# Substitutions in a minibinder for a galactoside O-acetyltransferase

A tryptophan on a short helix stands out in a binding site otherwise built mostly from loops. The target is a galactoside O-acetyltransferase from Candidatus Peregrinibacteria, possibly just one domain of it. Every structure and outcome here comes from computer prediction, and none from experiment.

Target sequence: MPPSGLKSRLYGWSGIQIGKRVHLSPGVYIADGYRSNLVELQDQCVLSPYVVLVPSSHPNTSFLAEKWQVSKRAKITIGRGAWVGAGAVILPGVTVGEGAIIGANAVVRSDVAPYEIAAGVPAKRVGDVRDKPQVQS

Starting binder: SLSLEEERAYKQSLETQRRRFEEFASAFPLVPPEVVEAARREVERAIAAAEAAPGPEEKERAFNRVREVLANFYILAVALHEEERRRRQ

Structure prediction before any mutation:
Amino acid sequence: MPPSGLKSRLYGWSGIQIGKRVHLSPGVYIADGYRSNLVELQDQCVLSPYVVLVPSSHPNTSFLAEKWQVSKRAKITIGRGAWVGAGAVILPGVTVGEGAIIGANAVVRSDVAPYEIAAGVPAKRVGDVRDKPQVQS
Amino acid sequence: SLSLEEERAYKQSLETQRRRFEEFASAFPLVPPEVVEAARREVERAIAAAEAAPGPEEKERAFNRVREVLANFYILAVALHEEERRRRQ
Repeated sequence: MPPSGLKSRLYGWSGIQIGKRVHLSPGVYIADGYRSNLVELQDQCVLSPYVVLVPSSHPNTSFLAEKWQVSKRAKITIGRGAWVGAGAVILPGVTVGEGAIIGANAVVRSDVAPYEIAAGVPAKRVGDVRDKPQVQS
Repeated sequence: SLSLEEERAYKQSLETQRRRFEEFASAFPLVPPEVVEAARREVERAIAAAEAAPGPEEKERAFNRVREVLANFYILAVALHEEERRRRQ
């Protein structure tokens, strides 16, 4: 069976902005993405298996969301060459910078700088891909 | 029909979702306890439904429901925690 009926159709005719050579692994899920220009996947980025992009909160998922009147709807951008680790969740309004790495199962609530490595729940900066020191000759 | 390895991976994925809920809730302690408990109940109900789902298609839908419930909690928790932090300034 296909990985998803709705998600497969969204890849085919949705308003999602997808660059060249983007790798989308099985199980990638874009919550509410079929109605939006709220997701941009720039060239050569990689979304590992079971990544979730959440550009908006779902109304009526519980009475608590309605009572507290919490909703958020904001564009997610996955930058050129960024690598989003398996199972990671990207929350509304986040920009994952060019070449950044998101650790597996991280929950990202804030922007990630270019080439930054972010991990954890919630995600925090743990390094920079350009700071891998080597003794060179 | 899922293999034993696929069933095991599915259960591990659900347990990972449970752990992430608790980690996130702990990171945002200003969320009112009654909200966290209501959210926990929703997460556990979704996980139970996912564990009970009979076939591959039902399991996929149920797993996505768990992911949606968790995503909504993450958004709610950040918002409520930040609102309360702002009030205390």

The binder has 89 residues and three helices. Helix 1 lies against the target's Asn105, Val107, Val121 and Pro122, helix 2 reaches its Trp68, and helix 3 runs across the site from Tyr29 to Arg109. Each variant carries one binder substitution and is compared with the template, the best design so far.

1. Phe24Trp enlarges a ring on helix 1 that packs against the target's Val107, Val121 and Pro122. The substitution is predicted to be strongly deleterious. No reliable binding pose emerges, perhaps because the fused rings of tryptophan are too broad for this hydrophobic patch.

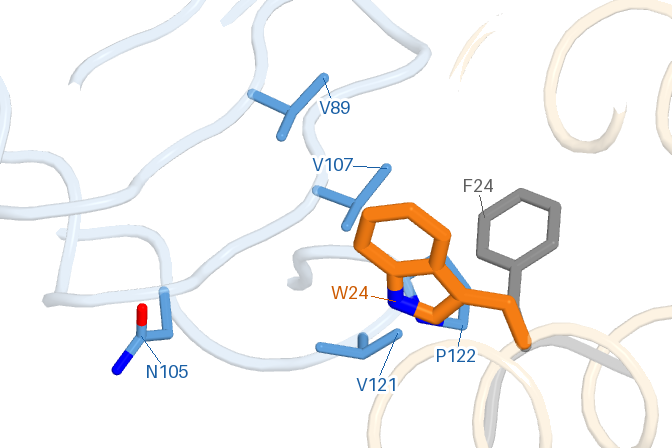
Phe24Trp, laid onto the template's pose near the target's Val107, Val121 and Pro122, with the old side chain gray, the new one orange and target residues blue. The close-ups each come from a single predicted structure, whose polar contacts are dashed; the text follows the consensus of the predictions, so the two can differ.

2. Leu76Val shortens a helix 3 side chain that rests on the target's Trp68 and Val70. Predicted affinity is essentially unchanged, and the template stays. Valine keeps Val70 and trades Trp68 for Leu64, while binder Ala38 gains the target's Phe63. One hydrophobic contact seems able to replace another here.

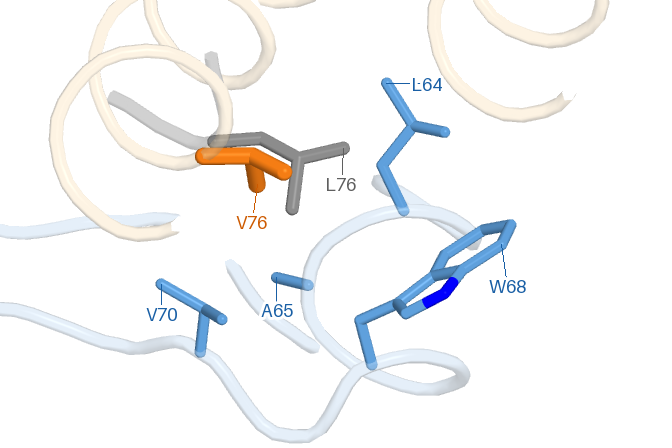
Leu76Val with the target's Leu64, Trp68 and Val70.

3. Pro32Phe replaces a loop residue that only grazes the target's Trp68. The change is predicted to be neutral and is not kept. Phenylalanine finds no lasting partner, suggesting that proximity to an aromatic ring is not enough to produce stacking.

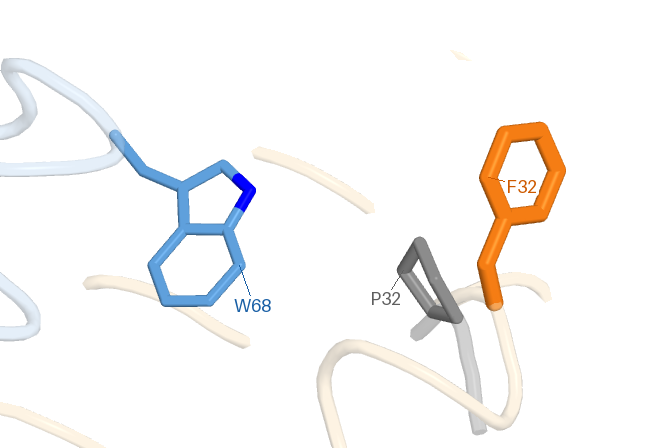
Pro32Phe beside the target's Trp68.

4. Glu82Trp puts a large aromatic group where helix 3 forms a salt bridge with the target's Arg109. This is predicted to destabilize the complex severely. The model cannot place the binder with confidence, and either the lost charge pair or the added bulk could be responsible.

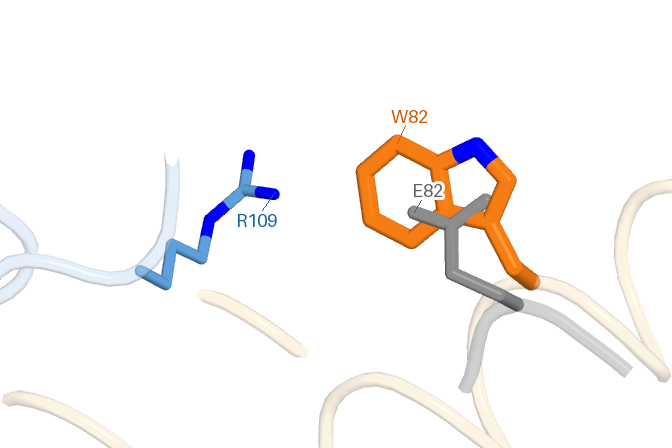
Glu82Trp and the target's Arg109.

5. Lys11Tyr changes a helix 1 residue with no persistent target contact. The modelled interface improves, and this variant becomes the template. Tyrosine makes no lasting contact either, so the contacts do not explain the gain; an indirect effect on the binder is possible.

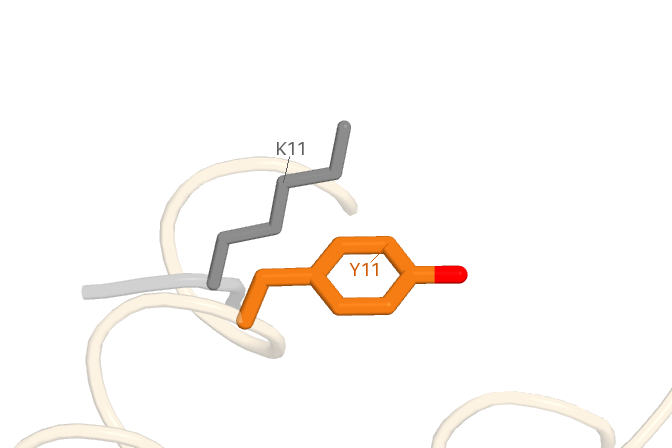
Lys11Tyr, with no target residue close enough to be drawn.

6. Ala27Val adds two methyl groups where helix 1 meets the target's Pro122. Predicted affinity falls. Valine still touches Pro122, and binder Arg20 gains a hydrogen bond to Asn105, but binder Phe24 loses Pro122 and Phe28 loses Arg109. The branched side chain probably pushes its neighbours away from the target.

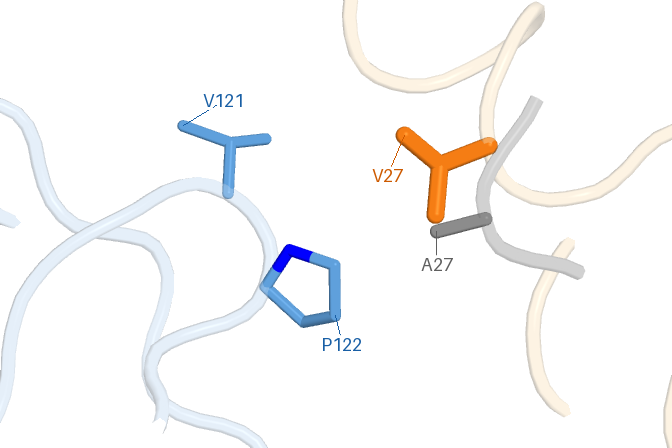
Ala27Val with the target's Val121 and Pro122.

7. Glu42Asp shortens an acidic residue on helix 2 that brushes the target's Phe63. The modelled interface deteriorates. Aspartate lies marginally against the target's Asn60 instead, and binder Ala79 loses Val70. A small shift in seating may be involved, though such faint contacts explain little.

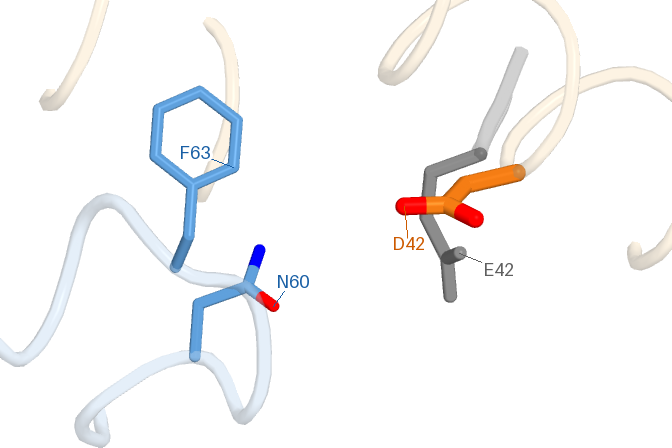
Glu42Asp near the target's Asn60 and Phe63.

8. Arg20Leu replaces a helix 1 residue that hydrogen-bonds to the backbone of the target's Gly87 and Asn105 and packs on Asn105 and Val121. The substitution is predicted to be deleterious. Leucine retains only the Asn105 packing; binder Ala27 loses Pro122, although Ala38 picks up the target's Phe63. A short, branched chain may lack the reach to cover this surface.

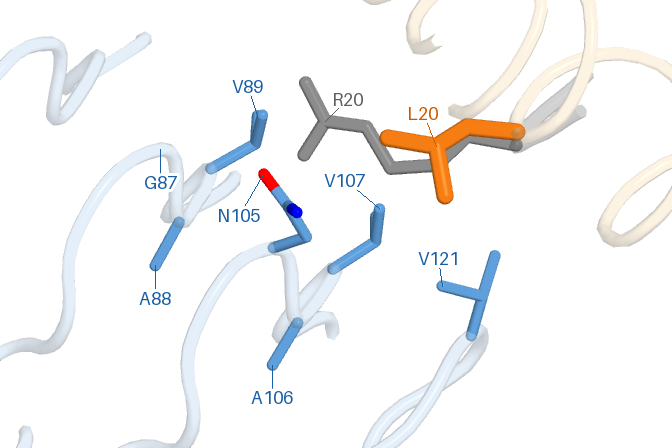
Arg20Leu with the target's Gly87, Asn105 and Val121.

9. Ala39Gly removes a methyl group on helix 2 that sits against the target's Leu64. The complex is predicted to be destabilized. Glycine scarcely reaches Leu64 and is also a poor helix former, so both packing and helix stability may suffer.

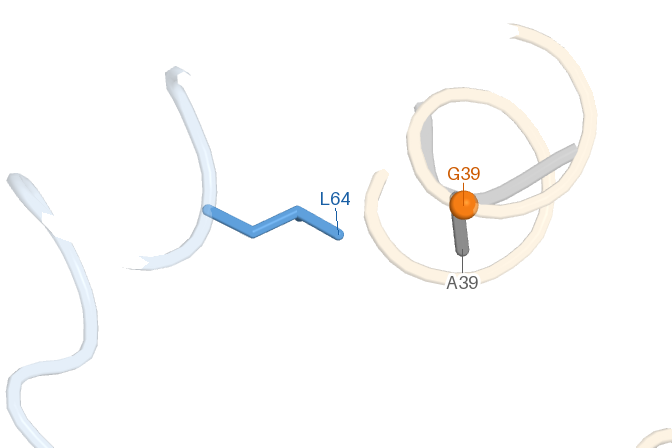
Ala39Gly beside the target's Leu64.

10. Phe24Leu puts an aliphatic side chain in place of the ring that covers the target's Val107, Val121 and Pro122. Predicted affinity falls sharply, and the binder has no dependable pose. Together with the tryptophan variant, this suggests that the patch needs the shape of a single flat ring as well as hydrophobicity.

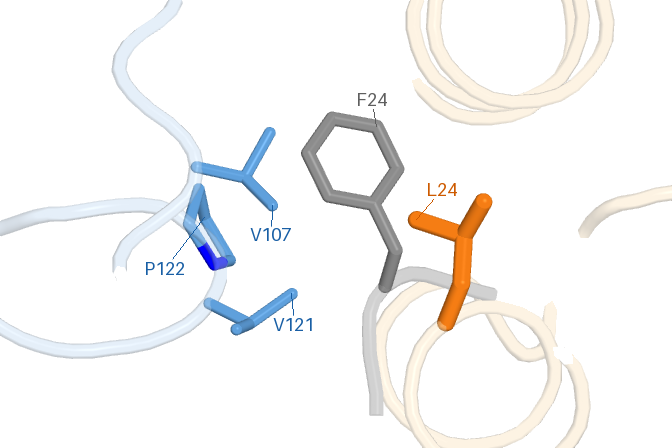
Phe24Leu with the target's Val107, Val121 and Pro122.

11. Arg20Met again replaces the arginine that bonds to the target's backbone at Gly87 and Asn105 and lies on Asn105 and Val121. It is predicted to be beneficial and joins Tyr11 in the template. Methionine gives up the hydrogen bonds but, unlike leucine, keeps both packing contacts. A long, unbranched chain appears to matter more here than a charged tip.

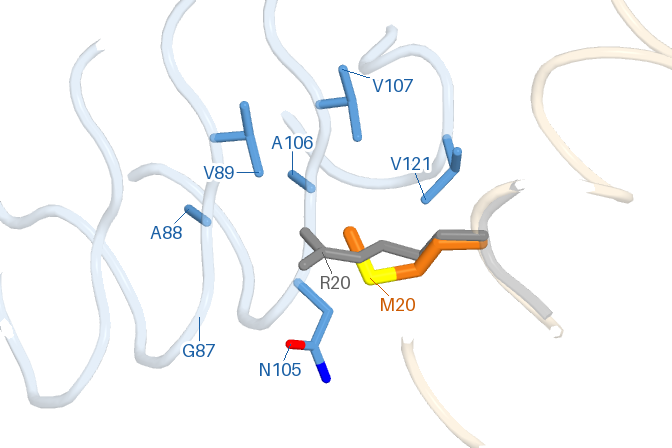
Arg20Met with the target's Gly87, Asn105 and Val121.

12. Arg65Tyr alters a helix 3 position that has no regular partner on the target. Predicted affinity holds level, so arginine stays. Tyrosine only skims the target's Thr61, probably burying too little surface to matter.

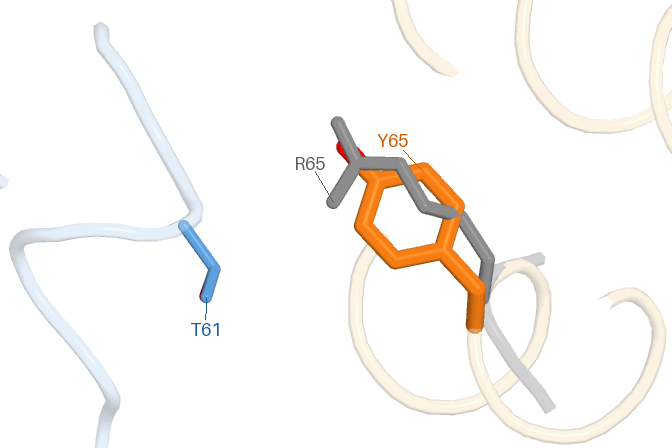
Arg65Tyr near the target's Thr61.

13. Glu42Asp returns, now in the template containing Met20, where the glutamate still just grazes the target's Phe63. This time it is predicted to be neutral, and it is not adopted. Aspartate brushes the target's Ser62, while binder Val35 and Leu76 lose Trp68 and Asn72 loses its backbone hydrogen bond to His58. The contacts do not explain why these losses are tolerated, but aspartate offers no predicted advantage in either background.

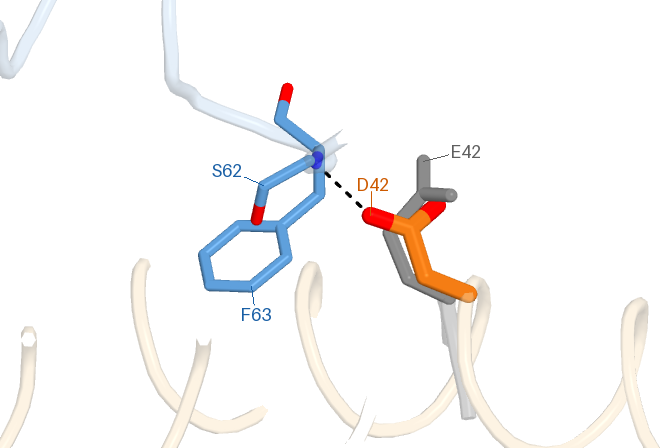
Glu42Asp near the target's Ser62 and Phe63.

14. Arg67Trp replaces a helix 3 residue that hydrogen-bonds to the backbone of the target's Gly27 and Tyr50 and packs on Tyr50 and Val52. The modelled interface deteriorates drastically, leaving no trustworthy pose. A rigid indole presumably cannot reach the backbone carbonyls as arginine's flexible chain does.

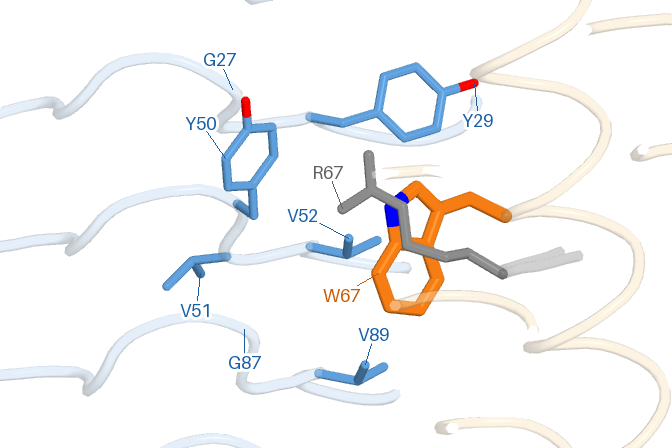
Arg67Trp among the target's Gly27, Tyr29, Tyr50 and Val52.

15. Phe24Tyr adds a hydroxyl to the ring that lies on the target's Val107, Val121 and Pro122. The predicted effect is neutral, and phenylalanine remains. Tyrosine preserves all three contacts, supporting the idea that a six-membered aromatic ring is what fits here.

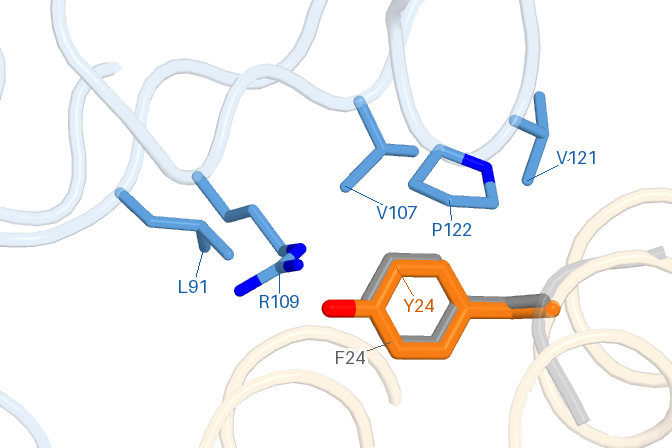
Phe24Tyr with the target's Val107, Val121 and Pro122.

16. Phe63Val shrinks a helix 3 residue of the binder that packs against the target's Tyr50. Predicted affinity drops. Valine makes no sustained target contact, most likely because it is too short to reproduce the packing between the two rings.

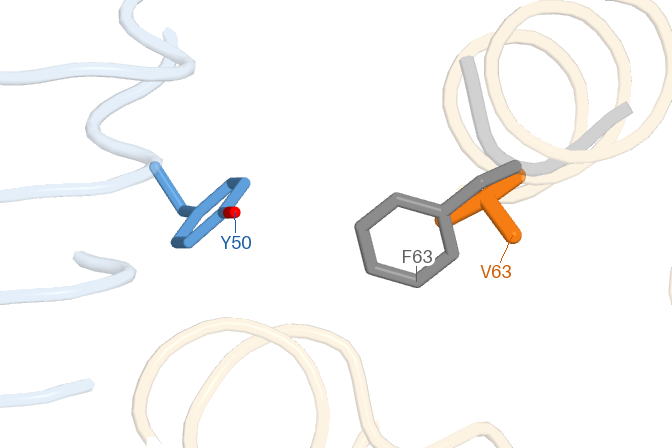
Binder substitution Phe63Val beside the target's Tyr50.

17. Arg67Ile puts a branched hydrocarbon where arginine bonds to the target's backbone at Gly27 and Tyr50 and rests on Tyr50 and Val52. The change is predicted to destabilize the complex greatly. Isoleucine packs on the target's Tyr29 and Val52 but forms no side-chain hydrogen bonds. Binder Asn72 also loses its bond to His58, and Tyr74 loses Val89. Both replacements at this position point to arginine's polar tip as an anchor for helix 3.

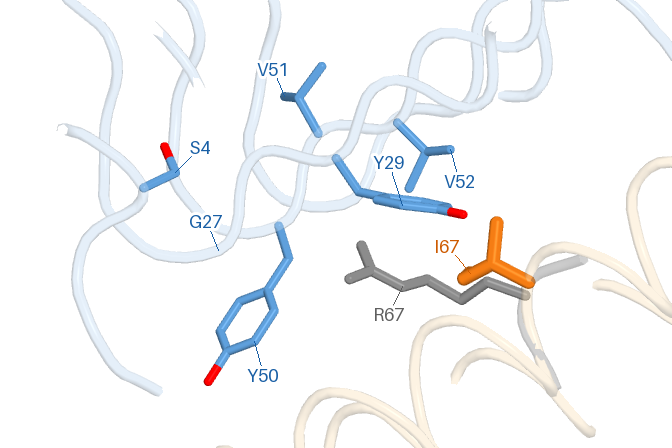
Arg67Ile with the target's Gly27, Tyr29, Tyr50 and Val52.

18. Ile75Gly strips away a helix 3 side chain that packs on the target's Ser57 and Pro92. It is predicted to be highly deleterious. Glycine hardly meets the target's Ser57 and Leu91. Binder Phe24 loses Pro122 and Leu76 loses Trp68, while Pro32 gains Trp68 and Leu80 gains Val70. A cavity and a more flexible helix probably unsettle the whole interface.

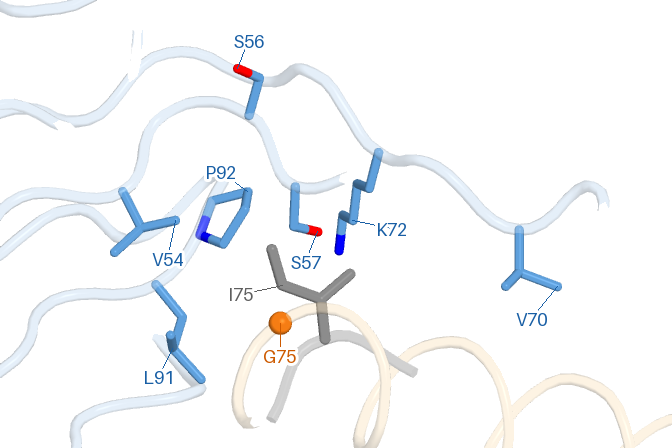
Ile75Gly with the target's Ser57, Leu91 and Pro92.

19. Val78Glu introduces a negative charge where helix 3 packs against the target's Arg109. Predicted affinity rises, and the substitution is kept. Glutamate preserves the packing and adds a salt bridge, plausibly because its methylenes lie along the arginine while its carboxylate meets the charge. Binder Glu42 and Asn72 also gain hydrogen bonds to the target's Ser62 and Ser57, respectively.

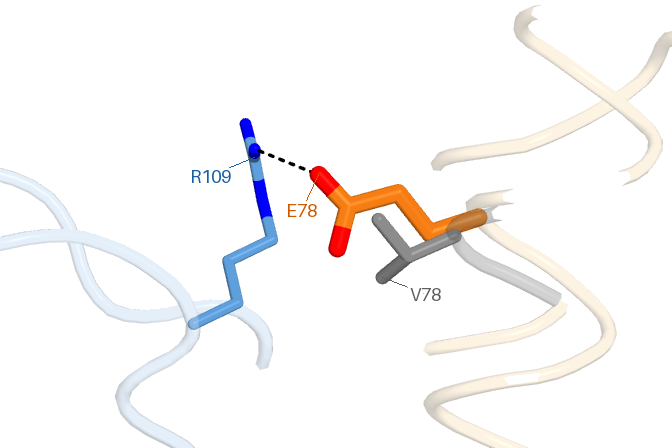
Val78Glu and the target's Arg109.

The best design overall is Lys11Tyr/Arg20Met/Val78Glu. It has a confidently modelled interface and is predicted to bind far better than the starting binder.

Final binder: SLSLEEERAYYQSLETQRRMFEEFASAFPLVPPEVVEAARREVERAIAAAEAAPGPEEKERAFNRVREVLANFYILAEALHEEERRRRQ

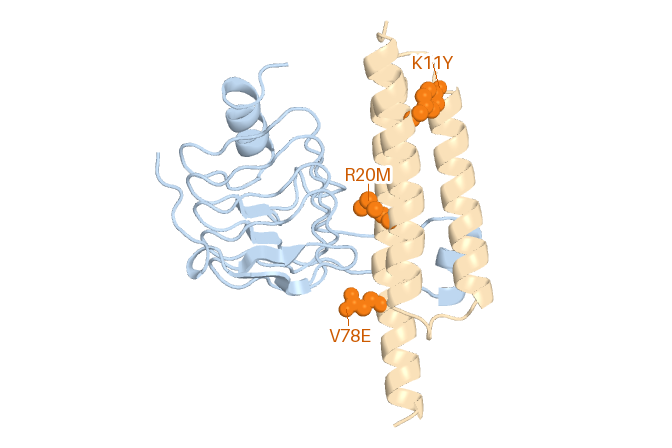
The final complex, with the target pale blue, the binder pale orange and the side chains that differ from the start as orange spheres.

On helix 1, the predictions favor close hydrophobic fit. Binder position 24 needs phenylalanine or tyrosine over the target's Val107, Val121 and Pro122, position 27 a small residue such as alanine, and position 20 a long, unbranched chain such as methionine across Asn105 and Val121. Tyrosine is favored at position 11 for reasons the contacts do not reveal.

On helix 3, they favor an aromatic ring at binder position 63 against the target's Tyr50, arginine at 67 to reach that residue's backbone, and a substantial hydrophobic side chain at 75 against Pro92. Position 76 accepts leucine or valine. The target's Arg109 is best served by an acidic partner, supplied by Glu82 at the start and by Glu78 in the final model.

The predictions argue against tryptophan at binder positions 24, 67 and 82, leucine at 20 and 24, β-branched residues at 27, 63 and 67, and glycine at 39 and 75. Aromatic rings added at the rim, at 32 and 65, bring no predicted gain.